The binder covered a mostly helical surface on the VPS9 domain of human Ankyrin repeat domain-containing protein 27, where a patch of leucines, alanines and tyrosines was bordered by acidic side chains. It was a 65-residue minibinder that laid two helices across this patch.

Target sequence: ASEDAAFNKITRSLQDLQQKDIGVKPEFSFNIPRAKRELAQLNKCTSPQQKLVCLRKVVQLITQSPSQRVNLETMCADDLLSVLLYLLVKTEIPNWMANLSYIKNFRFSSLAKDELGYCLTSFEAAIEYIRQGSLSAKP

Starting binder: MSAEKRRKVRSLERILERLDRHNERFMRRVREDPGLDPREVASIYQLYLLVRRLIEAIIERVKAQ

All structures and outcomes were computed, not measured, with each effect judged by comparing predicted interfaces. Every change was made to the binder, starting from the best design so far, called the parent sequence.

## Trial 1: L12->F

L12->F, in helix 1, was predicted to be neutral. Leucine had rested against target E128, and phenylalanine also reached Y129 and Q132. Binder K8 and S11 each lost a hydrogen bond, however, which may have offset the new contacts.

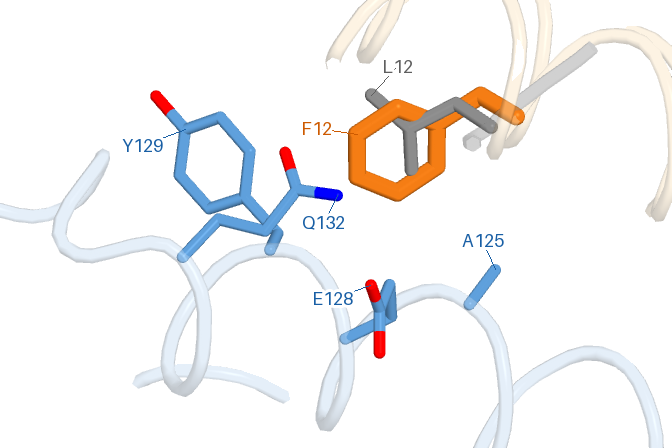
L12->F near target E128, Y129 and Q132, with the old side chain gray, the new one orange and target residues blue. Each close-up shows one of several predicted models, with close polar atoms joined by dashes; a bond that most other predictions lack is treated as absent in the text.

## Trial 2: I58->Y

I58->Y, in helix 2, left the ranking about the same. Tyrosine kept the contacts with target L81, A125 and Y129 and added L85 and A126, so there appeared to be room for a ring but little reward for it.

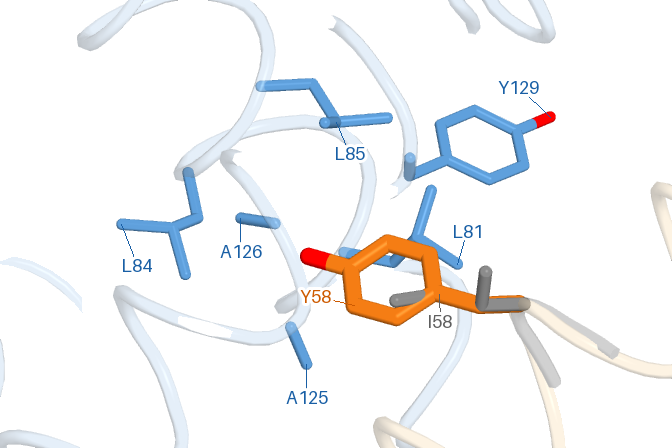
I58->Y among target L81, L85, A125, A126 and Y129.

## Trial 3: I15->H and R61->N

With I15->H and R61->N, predicted binding hardly moved. Histidine in helix 1 lost target A125, while asparagine in helix 2 gave up target L81 and a salt bridge to D78. The contacts did not explain why these losses were tolerated.

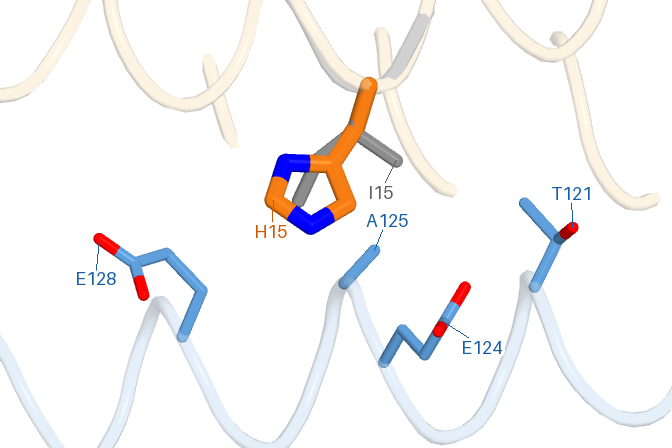
I15->H beside target E124, A125 and E128.

## Trial 4: Q65->L

Q65->L was not expected to alter affinity. The binder's last residue traded a hydrogen bond to the backbone of target S134 for packing against S134, A137, K138 and P139, apparently an even exchange.

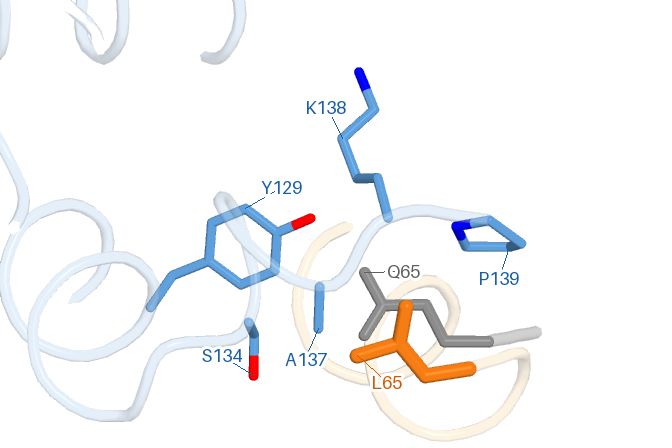
Q65->L near target S134, A137, K138 and P139.

## Trial 5: R53->Q and L54->M

R53->Q with L54->M, both in helix 2, ranked slightly higher and gave a new parent sequence. Position 53 only grazed target A77 with either residue. Methionine kept leucine's contacts with target L80 and L81 and extended to L84 and S122. Its longer, flexible side chain plausibly fitted the patch better, though neither change was tested alone.

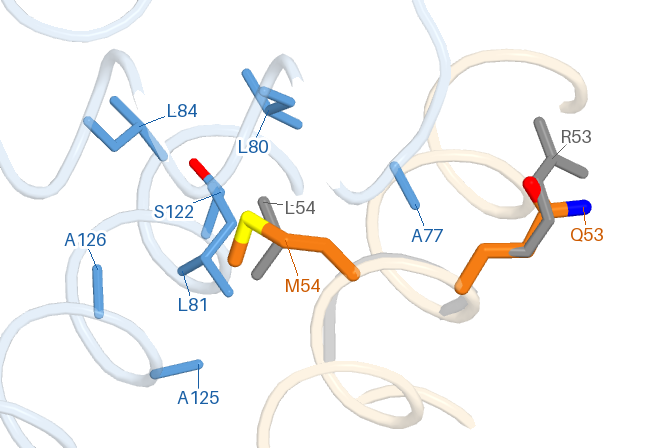
L54->M and R53->Q with target A77, L80, L81, L84 and S122.

## Trial 6: S11->A and L12->F

Pairing S11->A with L12->F was predicted to be neutral. Alanine replaced serine's hydrogen bond to target E128 with simple packing, while phenylalanine spread from E128 onto A125, Y129 and Q132. The parent sequence stood.

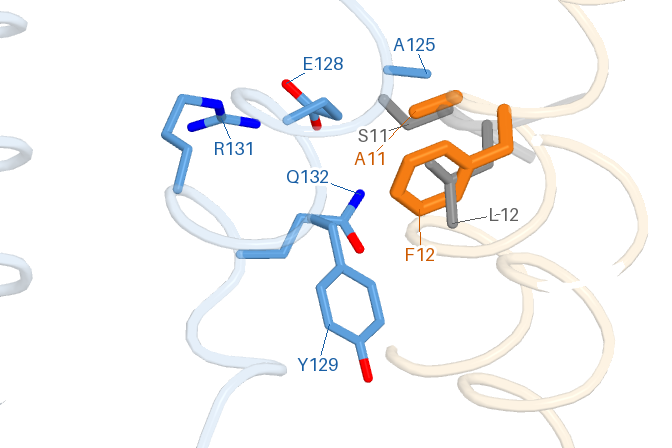
L12->F and S11->A facing target A125, E128, Y129 and Q132.

## Trial 7: I44->T and I58->L

Together, I44->T and I58->L were expected to enhance affinity greatly, and both were carried forward. Early in helix 2, threonine stayed on target Y118 but exchanged L111 and E115 for D114. Leucine touched target L81, A125 and Y129, just as isoleucine had.

A small polar residue may have suited the acidic rim, and leucine generally favors a helix more than isoleucine does. Still, the contacts did not account for so large a gain, and neither change could be credited separately.

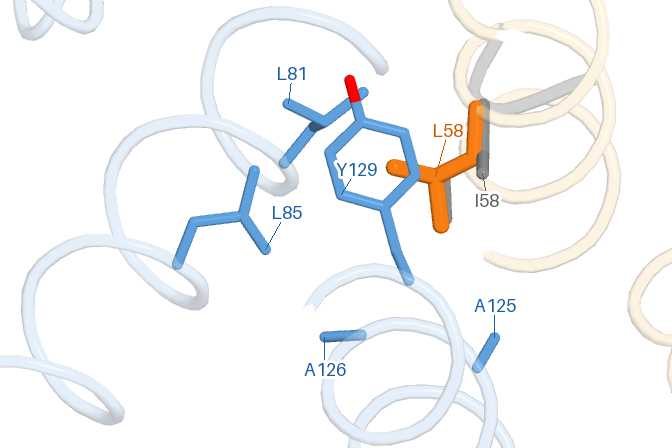
I58->L against target L81, A125 and Y129.

## Trial 8: L12->F and A57->I

L12->F with A57->I ranked level with the parent sequence. Phenylalanine again added target A125, Y129 and Q132. In helix 2, isoleucine settled against target A77 and D78, where alanine had only skimmed the surface. Broader contact alone seemed insufficient.

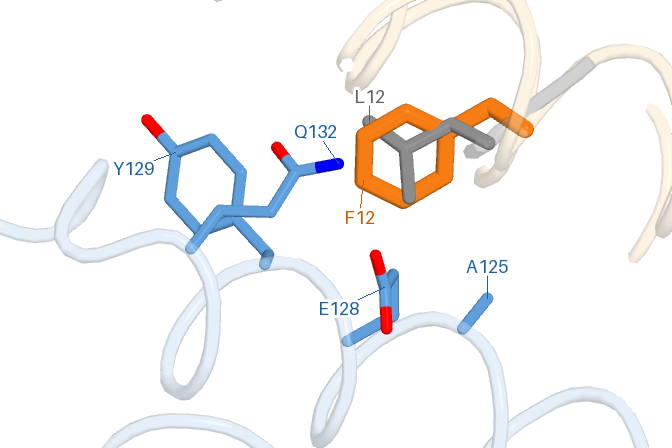
L12->F alongside target A125, E128, Y129 and Q132.

## Trial 9: S11->Y and M54->I

After S11->Y and M54->I, predicted binding was weaker, and both were dropped. Tyrosine lost serine's hydrogen bonds to target E128 and Q132, while isoleucine gained target A77 but no longer reached L84 or S122. The binder shifted, and its K8 lost hold of target Q132. Bulk at position 11, shorter reach at 54, or both could have been responsible.

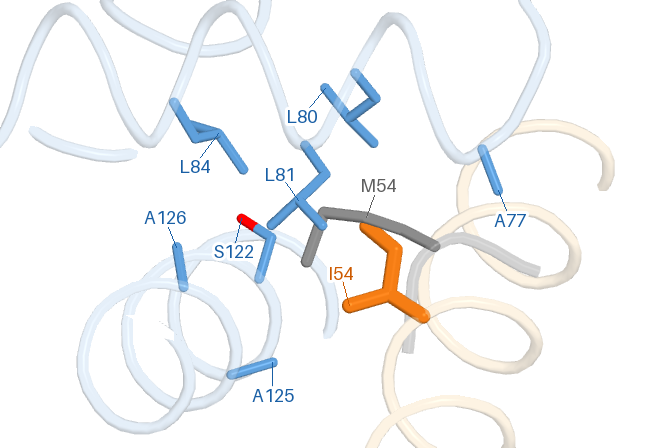
M54->I among target A77, L80, L81, L84 and S122.

## Trial 10: H22->M and L58->A

H22->M and L58->A made little difference to the ranking. Methionine in helix 1 stayed on target G117 and Y118 without histidine's hydrogen bond to D114, and alanine lost target A125. New hydrogen bonds from binder R61 to target S82 and the D78 backbone may have compensated.

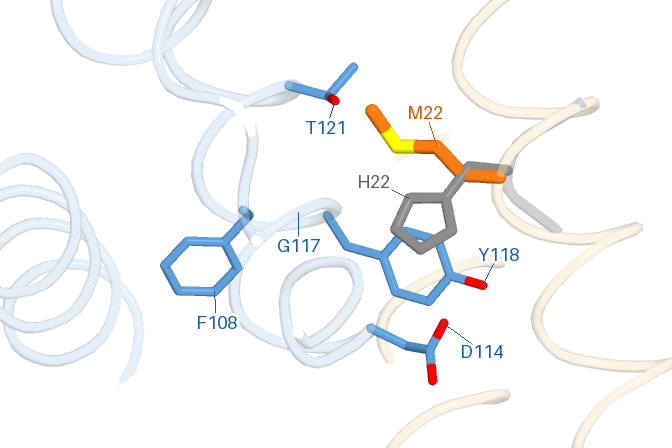
H22->M near target D114, G117 and Y118.

## Trial 11: Q46->V and Q53->Y

The combination of Q46->V and Q53->Y was predicted to be neutral. Valine lost a glancing contact with target L72, and tyrosine, like glutamine, merely brushed target A77. These helix 2 positions probably lay too far out to matter much.

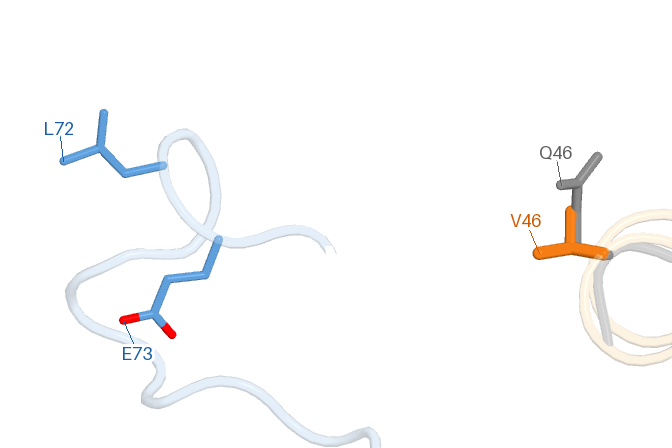
Q46->V near target L72 and E73.

## Trial 12: L12->M

L12->M was predicted to be beneficial and entered the parent sequence. Where leucine had met only target E128, methionine also lay against A125 and Y129. Phenylalanine had reached those residues too without a gain, so the advantage may have come from how a slim, flexible chain fitted among them.

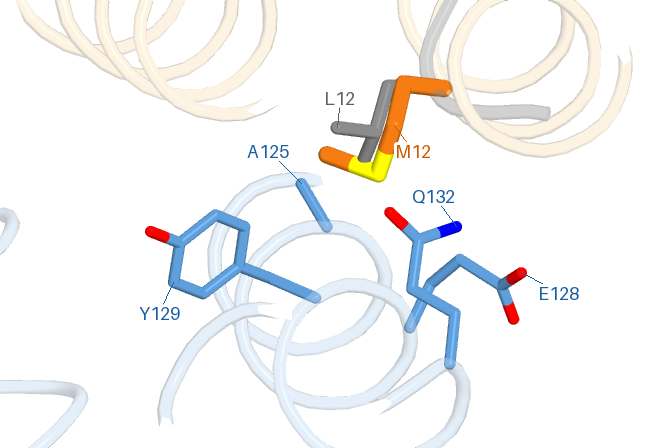
L12->M against target A125, E128 and Y129.

## Trial 13: L50->F and L58->V

With L50->F and L58->V, expected affinity stayed about the same. Phenylalanine in helix 2 added target loop residue M75 to the existing contacts with C76, A77 and L80, while the shorter valine lost target A125. The effects may have cancelled, or both may have been small.

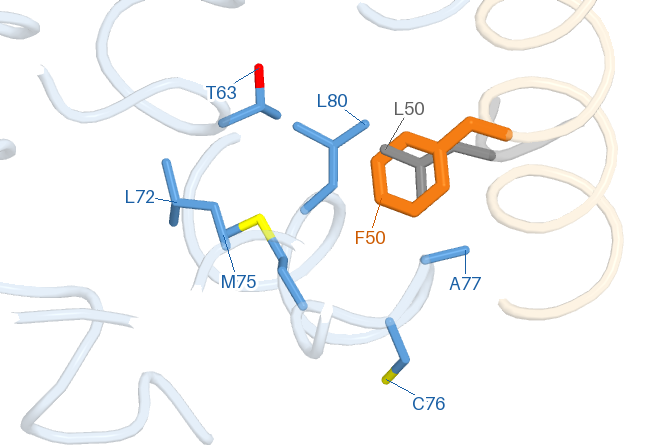
L50->F beside target M75, C76, A77 and L80.

## Trial 14: R29->I and Q65->L

R29->I with Q65->L ranked neither higher nor lower. Isoleucine removed a salt bridge from helix 1 to target D114, but binder R25 formed one instead, perhaps covering the loss. The terminal leucine gave up a hydrogen bond to target S134, kept packing there and reached A137.

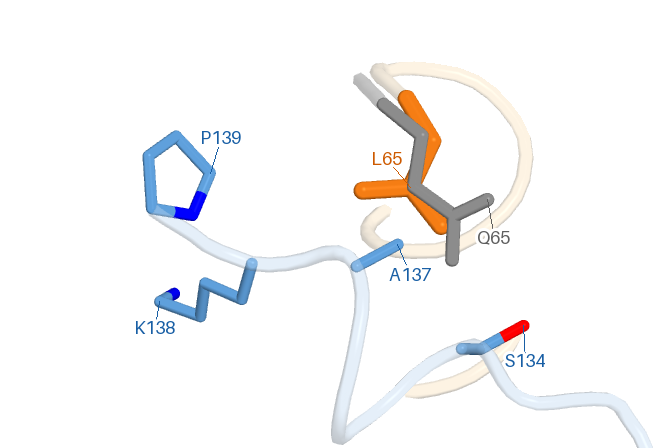
Q65->L next to target S134 and A137.

## Trial 15: I15->M and L58->Q

I15->M plus L58->Q was expected to reduce affinity and was not kept. Methionine retained isoleucine's contacts with target E124, A125 and E128. Glutamine left target L81 and A125 and hydrogen-bonded to Q132 and S134, while binder K8 lost its bonds to Q132. A polar group turning away from the hydrophobic patch was a likely, though unisolated, cause.

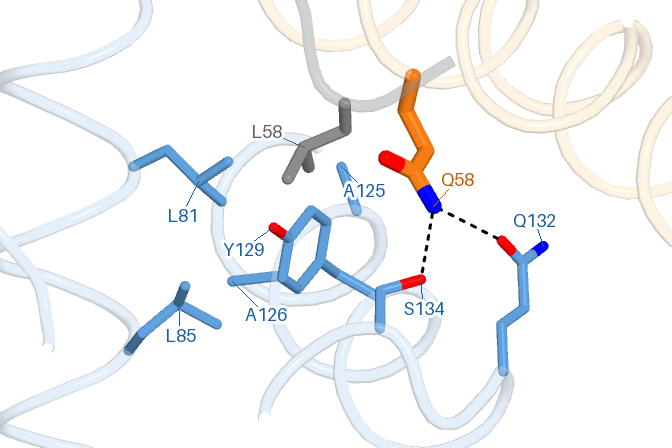
L58->Q with target L81, A125, Y129, Q132 and S134.

## Trial 16: V51->E and L58->H

V51->E and L58->H were jointly predicted to be deleterious, so the parent sequence remained. Valine in helix 2 had touched target S122, and glutamate added packing against Y118 and hydrogen bonds to T121 and S122. Histidine left target L81 and A125 and bonded to Q132. The new bonds may not have repaid the lost nonpolar contacts or the cost of burying a charge.

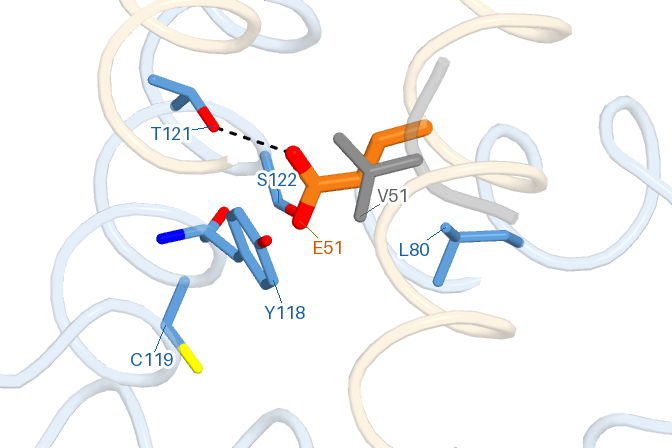
V51->E among target Y118, T121 and S122.

## The final design

The best design came from trial 12. It carried L12->M, I44->T, R53->Q, L54->M and I58->L, ranked far higher than the start and had a confidently predicted interface.

Final binder: MSAEKRRKVRSMERILERLDRHNERFMRRVREDPGLDPREVASTYQLYLLVRQMIEALIERVKAQ

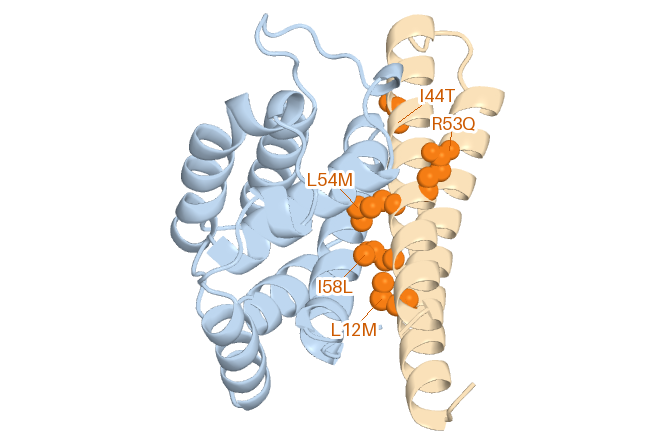
The final complex, with the target pale blue, the binder pale orange and side chains that differ from the start as orange spheres.

## What this target wanted

The predictions favored flexible nonpolar side chains on the central patch. The clearest case was binder M12 against target A125, E128 and Y129. Binder M54 on target L80, L81 and L84, binder L58 on target L81, A125 and Y129, and the small polar T44 beside target Y118 were each favored only as part of a pair.

Around that core, the best model kept hydrogen bonds from binder K8 and S11 to target Q132, along with salt bridges from binder arginines to the acidic rim, although some bridges could be lost without a predicted penalty.

Aromatic replacements and extra peripheral contacts brought no predicted gain. The changes to avoid, all seen in pairs, were glutamine or histidine at binder position 58, glutamate at 51, and tyrosine at 11 combined with isoleucine at 54.